Side-chain changes in an antibody Fv against a rubrerythrin diiron-binding domain-containing protein

Target, a rubrerythrin diiron-binding domain-containing protein from unclassified Candidatus Omnitrophota (possibly one domain of it): MLDRHYKQLWETRFLKILESEKEAFLFYKYLIETNKNLLERTKAKPVLEQIMRDEASHARVACKLIRLVRRKKISEREGGNG

Starting Fv, with heavy (H:) and light (L:) chains each numbered sequentially: VH: QVQLVQSGAEVKKPGSSVKVSCKASGGSLSYYELSWVRQAPGQGLEWMGWIFSFFGILNYAQKFQGRVIITADESSNTAYMELNSLKSEDTAVYYCAKAEADLTPNGGFRFLNAFGIWGQGTMVTVSS VL: DIVLTQTPLSLPVSLGDQASISCRSSQSLVNVNGDTALHWYLQKPGQSPKLLIYKVSNRFSGVPDRFSGSGSGTDFTLKISRVEAEDLGVYFCSQYVSDDSITFGAGTKLELK

Co-folded model of the target and the binder:
Amino acid sequence: MLDRHYKQLWETRFLKILESEKEAFLFYKYLIETNKNLLERTKAKPVLEQIMRDEASHARVACKLIRLVRRKKISEREGGNG
Amino acid sequence: QVQLVQSGAEVKKPGSSVKVSCKASGGSLSYYELSWVRQAPGQGLEWMGWIFSFFGILNYAQKFQGRVIITADESSNTAYMELNSLKSEDTAVYYCAKAEADLTPNGGFRFLNAFGIWGQGTMVTVSS
Amino acid sequence: DIVLTQTPLSLPVSLGDQASISCRSSQSLVNVNGDTALHWYLQKPGQSPKLLIYKVSNRFSGVPDRFSGSGSGTDFTLKISRVEAEDLGVYFCSQYVSDDSITFGAGTKLELK
């Protein structure tokens, strides 16, 4: 039994996760591009690149979760109560 | 600065397919969300779907689910939109468009959720 | 889908006039980040749409300050303080609240009297 409010709540949560993963990816890309010398000296670039790959994996999972929530049917007696 | 250049106009018969290309320059297309939007003659704008190829994720508008295929080729920095089972009502200009994001004052990034860079458009005419 | 209703559909003006275009949404446009995802585009004849205003009131890069956006809830307004010839065309409001349904208003044609 999936309540309309719980369906919307979880969709919102997963969408927020997805947006956060996209934004984090852009930020790590920005850090790599603007700090090349520091990252080369500290050997931190491969770590940041691994984090970016992890963000991509997390984004794919979030997308799957969003699709699962969207496909769940609301109770058949659920009218347009608002 | 990113620029988007689309393939040329096409004339198609009903029941056929069209594949429109969108080549990015000035930056890798894999790093941003790219949408396809169409406009029938004298009509408004209709969103078809987006792809974010670095993440390997995409979404289609419900109206086009099952008929549209959006892909990207990172080696050529080119995105594609293929629309199948064409009908006369698919006659439109098809655009690719880049969703924008900005660096925030706090040092993060935030999506603007708005299309700041558009391709020039590709006219697709479906007629017998 | 979220419906955006623009008024008027046609707005005849003289150059130098102030112009005001309304967009009303069928529901809240607040996204998961708490931003109001209502945007304005201008499409000149034979051209692609161009972003003018994002998230209600923010001018996009290169957009003149005679363009301003305002609104709250479900009612939004684009204003042009002094219409110039290059401002003529069709104005669209748009929403991008959720990643699976992006919609546009029907457009408002700004044209000379």
């Amino acid at each position: 039994m999936l309540d309309r409010h719980y369906k919307q709540l979880w969709e919102t949560r997963f969408l927020k996760i997805l947006e956060s993963e996209k934004e984090a990816f852009l930020f790590y890309k920005y850090l790599i591009e603007t700090n090349k010398n520091l990252l080369e000296r500290t050997k931190a670039k491969p770590v940041l690149e691994q984090i970016m790959r992890d963000e991509a994996s997390h984004a794919r999972v979030a997308c799957k979760l969003i699709r699962l929530v969207r496909r769940k049917k609301i109770s058949e007696r659920e009218g347009g109560n608002g | 600065q990113v620029q988007l250049v689309q393939s040329g106009a096409e004339v198609k018969k009903p029941g056929s397919s069209v594949k429109v290309s969108c080549k990015a320059s000035g930056g890798s297309l894999s790093y941003y969300e790219l949408s396809w939007v169409r406009q029938a003659p004298g009509q408004g704008l209709e969103w078809m779907g987006w792809i974010f190829s670095f993440f390997g994720i995409l979404n289609y508008a419900q109206k086009f689910q099952g008929r549209v295929i959006i892909t990207a080729d990172e080696s050529s920095n080119t995105a594609y939109m293929e629309l199948n089972s064409l009908k006369s009502e698919d006659t439109a200009v098809y655009y690719c468009a880049k969703a924008e994001a900005d660096l925030t004052p706090n040092g993060g990034f935030r999506f603007l959720n708005a299309f700041g860079i558009w391709g020039q458009g590709t006219m697709v005419t479906v007629s017998s | 889908d979220i419906v955006l209703t623009q008024t008027p559909l046609s707005l005849p003006v003289s150059l130098g006039d102030q112009a005001s275009i309304s967009c009303r949404s069928s529901q809240s446009l607040v996204n998961v980040n708490g931003d109001t995802a209502l945007h304005w585009y201008l499409q000149k004849p034979g051209q692609s749409p161009k972003l003018l205003i994002y998230k209600v009131s923010n001018r996009f890069s290169g957009v003149p300050d005679r363009f301003s956006g305002s609104g709250s809830g479900t009612d939004f307004t684009l204003k042009i303080s002094r219409v110039e010839a290059e401002d003529l065309g069709v104005y669209f409001c748009s929403q991008y609240v959720s990643d699976d349904s992006i919609t546009f208003g029907a457009g408002t044609k700004l044209e000379l009297k």

All structures and binding outcomes here are computed estimates, and none has been measured.

1. H:G56L puts a leucine in CDR-H2, where H:Gly56 only grazes target Arg60. The predicted effect on binding is neutral, so the starting Fv remains the current lead. The leucine makes the same marginal contact with Arg60, which suggests that its extra hydrophobic surface finds little to bury against.

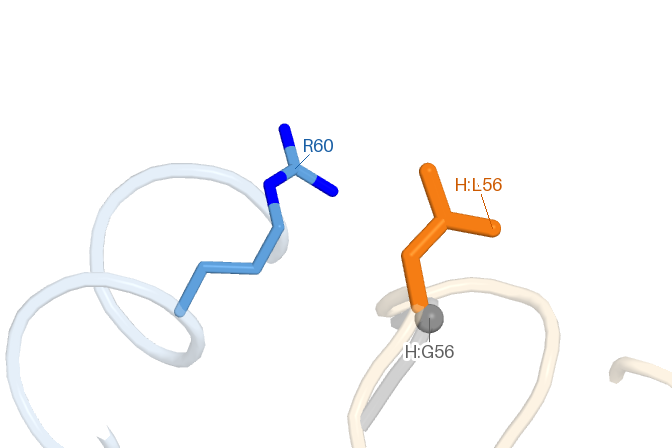
H:G56L beside target Arg60, with the old residue in gray, the new one in orange and target residues in blue. Dashes in these pictures mark polar contacts in a single prediction; only those that persist from model to model count as bonds in the text.

2. H:W50Y replaces a CDR-H2 tryptophan that lightly touches target Lys22. The variant shows a predicted loss of affinity and is dropped. It has no reliable modelled pose, so contacts cannot explain the loss. One possibility is that the large indole supports the neighboring binding loops in a way tyrosine cannot.

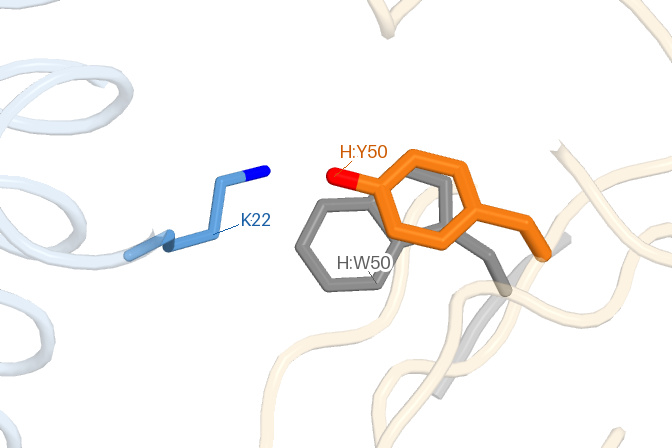
H:W50Y shown with target Lys22.

3. L:D99Y changes a CDR-L3 aspartate that rests against target Leu15 and forms a salt bridge with target Arg70. Judged against the current lead, it is predicted to bind far more weakly and is rejected. The tyrosine cannot be placed with confidence. Losing the negative charge beside Arg70 is a likely cause, although this design alone cannot separate that from the added bulk.

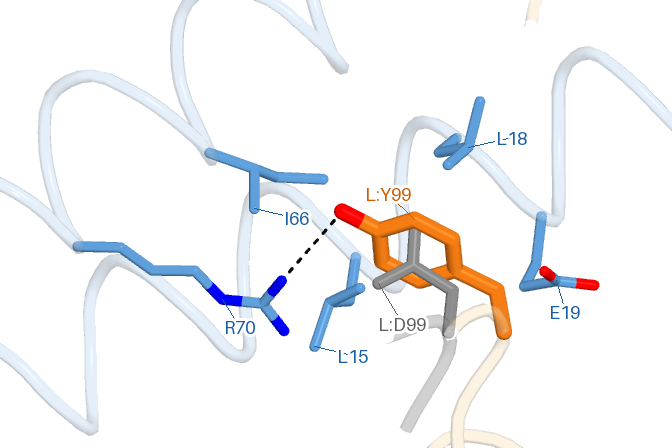
L:D99Y among target Leu15, Leu18, Glu19, Ile66 and Arg70.

4. L:D100G removes the next aspartate, which lies against target Arg70 and pairs with its charge, while also sitting near the like-charged target Glu11. The computed effect is detrimental, so the aspartate stays. No trustworthy pose emerges. The attraction to Arg70 probably outweighs any repulsion from Glu11, and glycine may also loosen the loop.

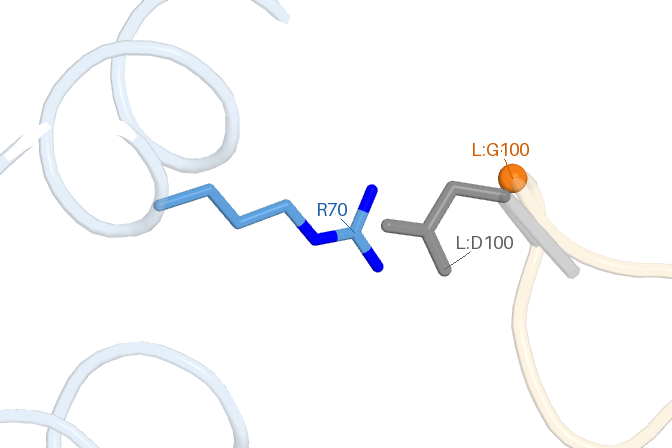
L:D100G next to target Arg70.

5. L:S98T adds a methyl group to a CDR-L3 serine that hydrogen-bonds to target Arg70. Predicted affinity is on a par with the current lead, which stands. The threonine loses the bond and only brushes target Leu15 and Arg70, so that bond appears to matter less than the neighboring salt bridges.

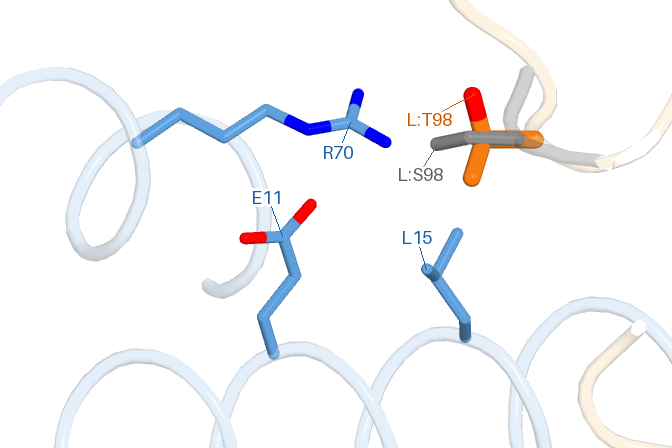
L:S98T with target Glu11, Leu15 and Arg70.

6. H:R110Y exchanges a CDR-H3 arginine in glancing contact with target Glu23. Compared with the current lead, expected binding is about the same, and the change is not kept. Tyrosine makes equally little contact with Glu23. The arginine forms no steady salt bridge there, so there is probably little to lose with its charge.

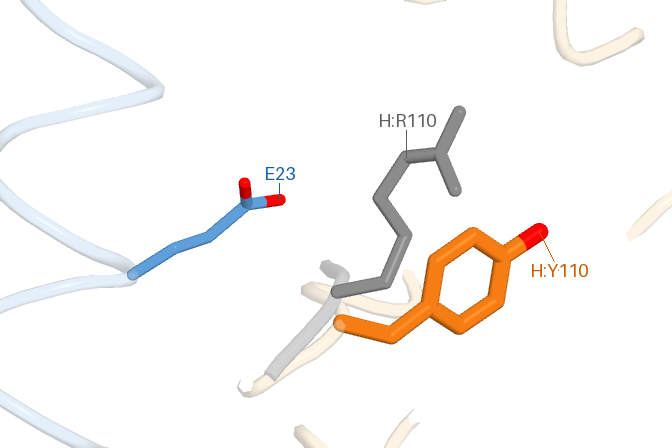
H:R110Y near target Glu23.

7. H:G108A adds a methyl group to a CDR-H3 glycine that skims target Phe27. The modelled effect is neutral, and the glycine stays. Alanine has no persistent contact with the target, suggesting that the loop tolerates a small side chain here without making use of it.

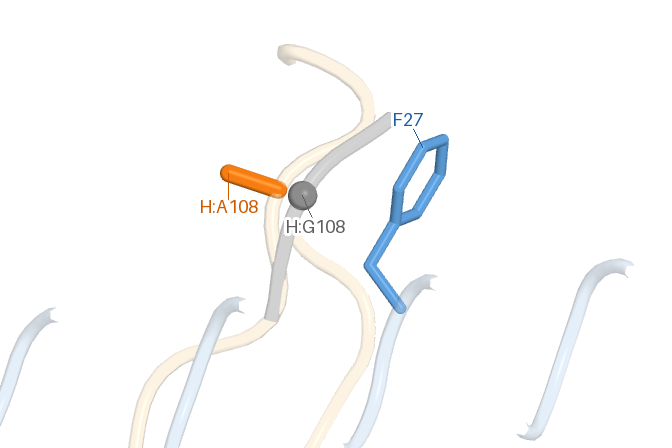
H:G108A shown with target Phe27.

8. L:N33Q lengthens a CDR-L1 amide that makes faint contact with target Lys16, Glu19 and Glu23. The variant ties with the current lead in predicted affinity and is set aside. Glutamine does settle against Glu19, but contact between flexible polar side chains may earn too little to repay the cost of ordering them.

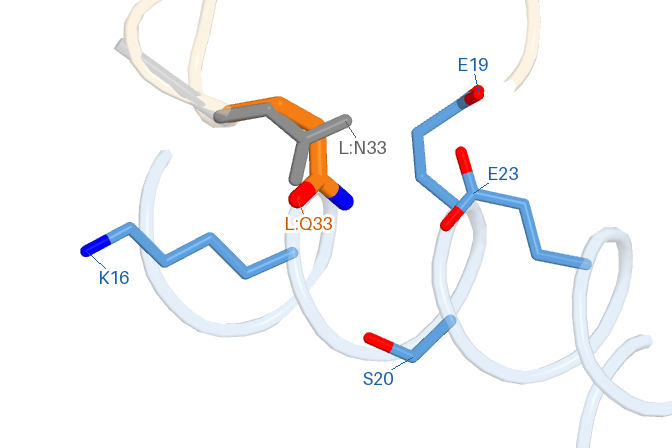
L:N33Q among target Lys16, Glu19, Ser20 and Glu23.

9. H:F111D puts an acid in place of a CDR-H3 phenylalanine that packs against target Lys22, Glu23 and Leu26 and makes a backbone hydrogen bond to Glu23. Against the current lead, it makes no clear difference to predicted binding and is not adopted. The aspartate gives up those contacts and sits near the negative charge of target Glu19. That looks unfavorable, and the contacts do not explain why it is tolerated.

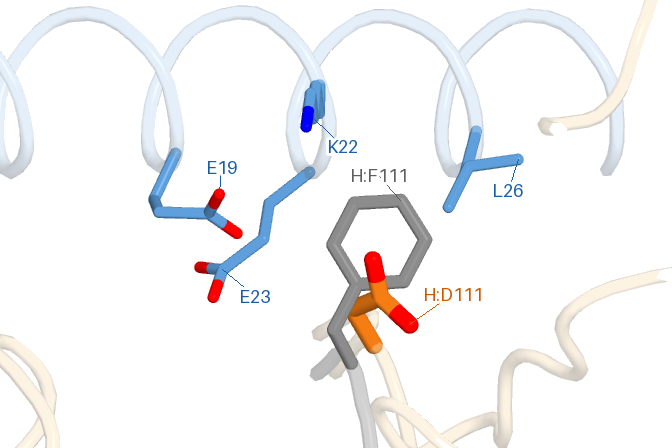
H:F111D with target Glu19, Lys22, Glu23 and Leu26.

10. H:L58A trims a CDR-H2 leucine whose backbone hydrogen-bonds to target Arg67. The predicted effect is neutral, leaving the current lead in place. Alanine keeps the bond, while nearby H:Phe54 trades contact with target Met52 for target Arg53. The interaction at position 58 runs through the main chain, which likely explains why the side chain can shrink.

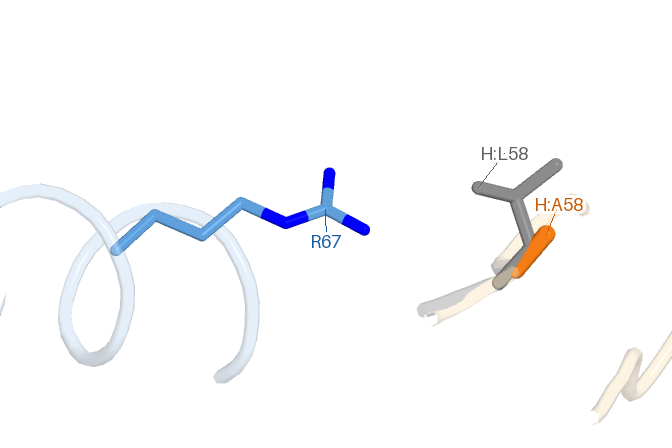
H:L58A beside target Arg67.

11. L:S98R puts a long, positive side chain in place of the serine that hydrogen-bonds to target Arg70. Computed affinity comes out about level, and the serine stays. The arginine forms a salt bridge with target Glu11 but also brings its charge close to Arg70, so attraction and repulsion may cancel.

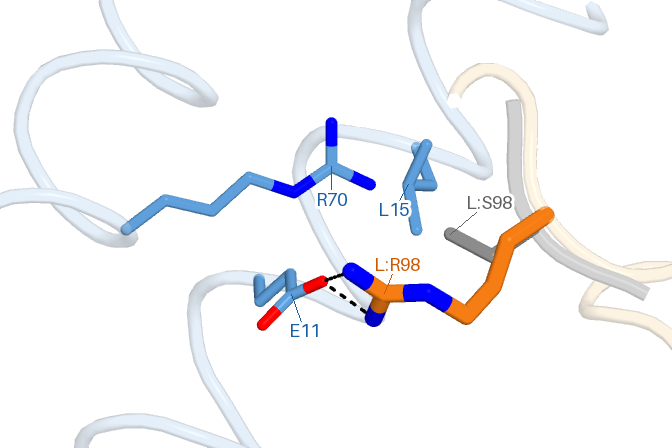
L:S98R with target Glu11, Leu15 and Arg70.

12. L:D99S substitutes a small, neutral residue for the aspartate that contacts target Leu15 and pairs with target Arg70. Relative to the current lead, predicted binding falls steeply, and the change is discarded. There is no dependable pose to inspect. Since small serine and bulky tyrosine both fare so poorly, the missing carboxylate is a better explanation than size.

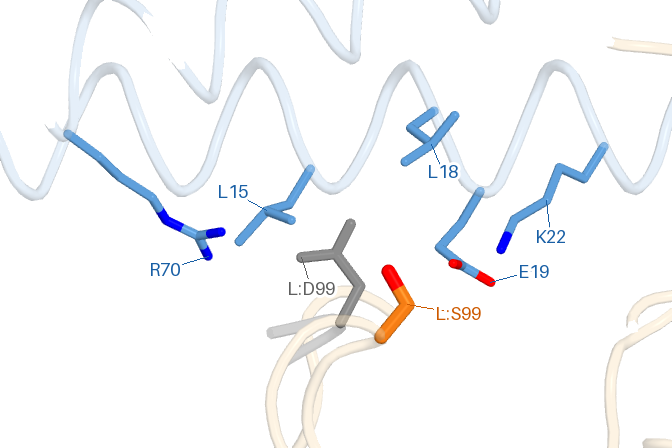
L:D99S among target Leu15, Leu18, Glu19, Lys22 and Arg70.

13. H:G107Y introduces an aromatic ring at a CDR-H3 glycine that only just reaches target Phe27. The predicted effect is favorable, and this design becomes the current lead. The tyrosine itself makes no steady contact with the target. Instead, H:Ala101 and H:Leu103 now pack against target Leu26, with H:Leu103 leaving target Tyr30. In CDR-H2, H:Phe52 loses contact with target Lys22, and H:Phe55 with target Glu21. The benefit seems indirect: replacing a flexible glycine may favor a loop shape that covers the hydrophobic Leu26 better.

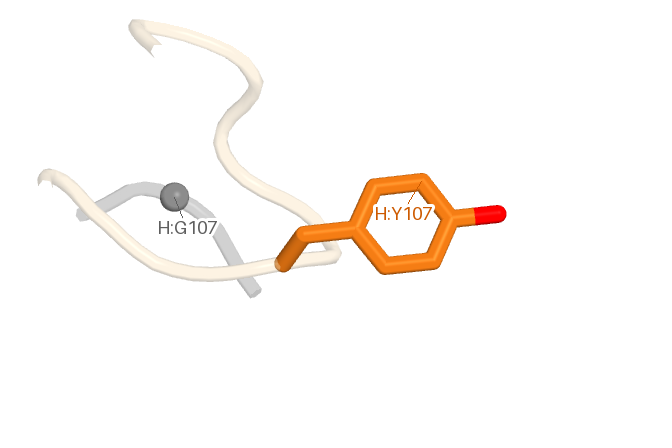
H:G107Y with the old binder overlaid on the new pose and no target residue close enough to draw.

14. H:F111Y adds a hydroxyl to the phenylalanine, which in the current lead lies against target Lys22 and Leu26. Predicted affinity is essentially unchanged, and the variant is not carried forward. Tyrosine keeps the same packing, and H:Arg110 gains contact with target Glu23. The hydroxyl seems to find no partner on the target.

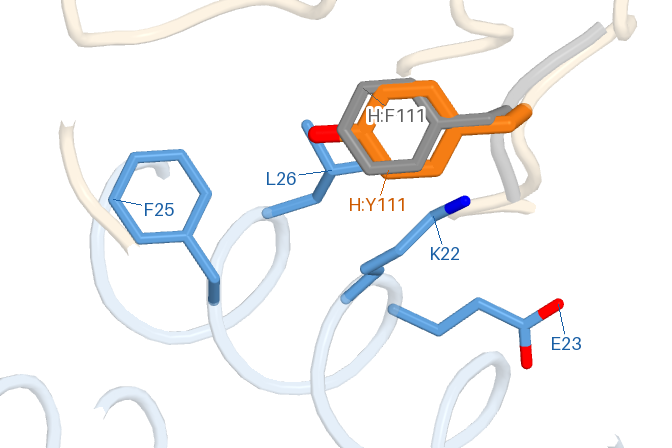
H:F111Y with target Lys22, Glu23, Phe25 and Leu26.

15. H:Y31D replaces a CDR-H1 tyrosine that leans on target Phe25 and Lys29. Judged against the current lead, it improves predicted binding and is kept alongside H:G107Y. The aspartate still contacts Phe25 and now forms a salt bridge with Lys29, while H:Phe55 regains contact with target Glu21. The likely gain comes from complementing the lysine's charge without abandoning Phe25.

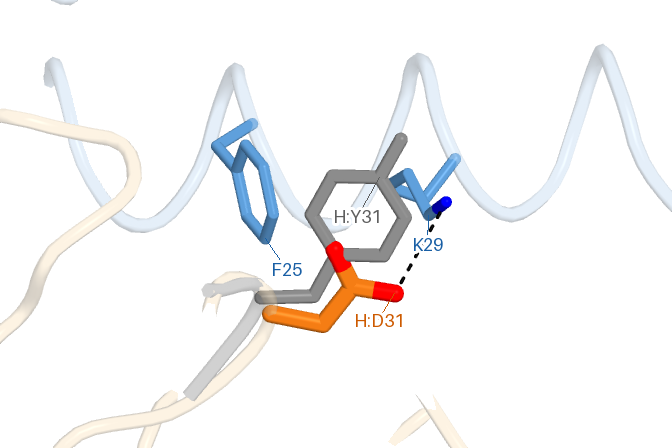
H:Y31D beside target Phe25 and Lys29.

16. H:F111W enlarges the ring that sits against target Lys22 and Leu26. The computed effect on binding is favorable, and the change joins the current lead. Tryptophan preserves the packing and hydrogen-bonds to the backbone of Lys22. The salt bridge from H:Glu33 to Lys22, seen in the starting Fv, also returns. The indole NH probably offers a well-placed donor, which phenylalanine and aspartate lack and tyrosine's hydroxyl does not reproduce.

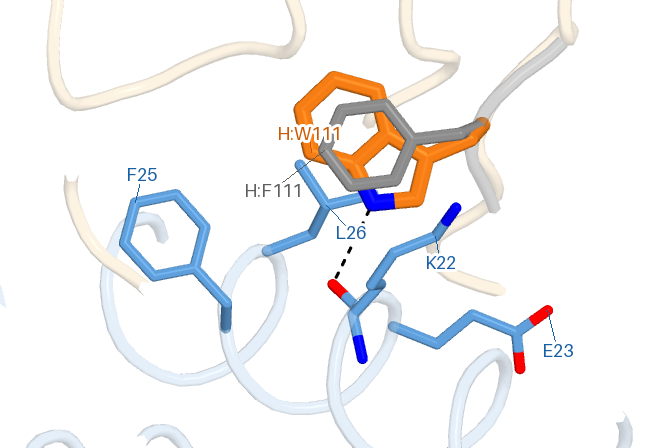
H:F111W with target Lys22, Glu23, Phe25 and Leu26.

17. H:L112A shortens a CDR-H3 leucine that has no stable contact with the target. The variant roughly matches the current lead in predicted affinity and is not retained. Alanine makes no lasting contact either, consistent with a side chain that contributes little to the interface.

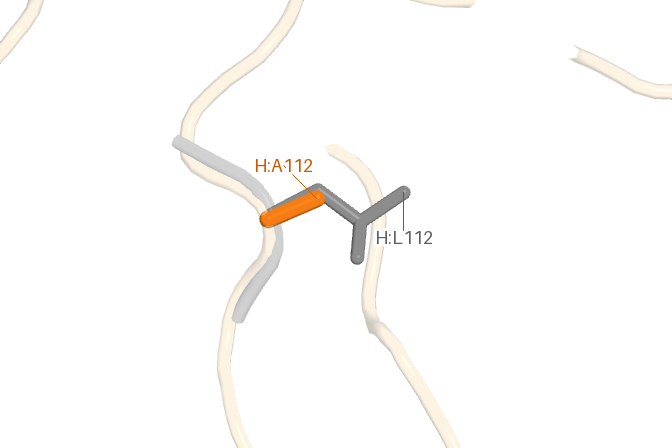
H:L112A, with no target residue near enough to show.

18. L:A37L enlarges a CDR-L1 alanine that does not consistently touch the target. Compared with the current lead, expected binding is much the same, so the alanine stays. Leucine also fails to engage the target, probably because the position is too far from its surface.

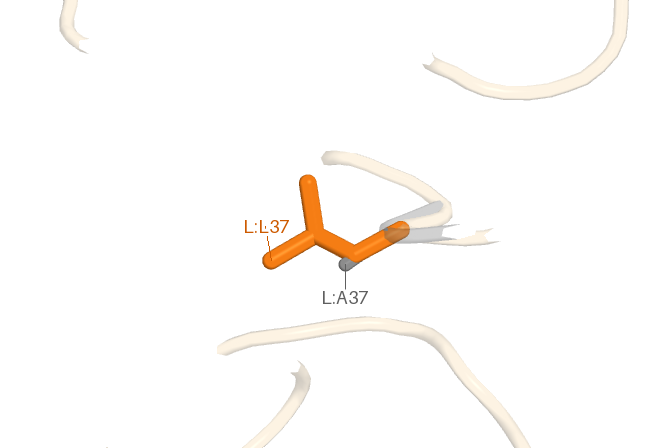
L:A37L, with no target residue within drawing range.

The best design overall carries H:Y31D/H:G107Y/H:F111W. It has a confidently modelled interface and is predicted to bind far better than the starting Fv.

Its sequence: VH: QVQLVQSGAEVKKPGSSVKVSCKASGGSLSDYELSWVRQAPGQGLEWMGWIFSFFGILNYAQKFQGRVIITADESSNTAYMELNSLKSEDTAVYYCAKAEADLTPNYGFRWLNAFGIWGQGTMVTVSS VL: DIVLTQTPLSLPVSLGDQASISCRSSQSLVNVNGDTALHWYLQKPGQSPKLLIYKVSNRFSGVPDRFSGSGSGTDFTLKISRVEAEDLGVYFCSQYVSDDSITFGAGTKLELK

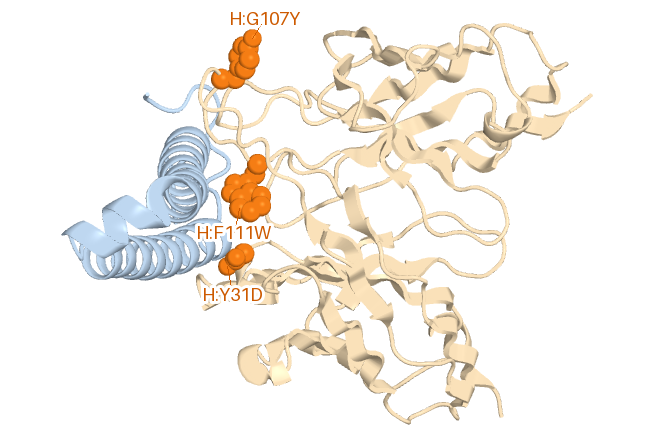
The whole final complex, with the target in pale blue, the binder in pale orange and the side chains of H:Y31D/H:G107Y/H:F111W as orange spheres.

The predictions favor a binder that covers the hydrophobic patches on this target's helices with aromatic and aliphatic side chains. In CDR-H2, H:Phe52, H:Phe54 and H:Phe55 gather around target Phe25, and H:Ile57 lies against target Arg60 and Cys63. In CDR-H3, H:Ala101, H:Leu103, H:Pro105 and H:Phe109 together cover target Leu26, Phe27 and Tyr30, while L:Val32 sits by target Leu15. These binder positions are not varied here, so their roles rest on modelled contacts alone. The tested changes favor tryptophan at H:111, which both packs and donates a hydrogen bond, and tyrosine over glycine at H:107, apparently for loop shape.

Around that core, the predictions favor acids facing the target's basic residues: H:Asp31 at Lys29, H:Glu33 at Lys22, and L:Asp99 and L:Asp100 at Arg70. They argue against giving up either light-chain aspartate, above all L:Asp99, and against replacing H:Trp50 with tyrosine, even though it hardly meets the target. They show no benefit from extra bulk at H:56, H:108 or L:37, or from a salt bridge at L:98 that also places a positive charge beside target Arg70.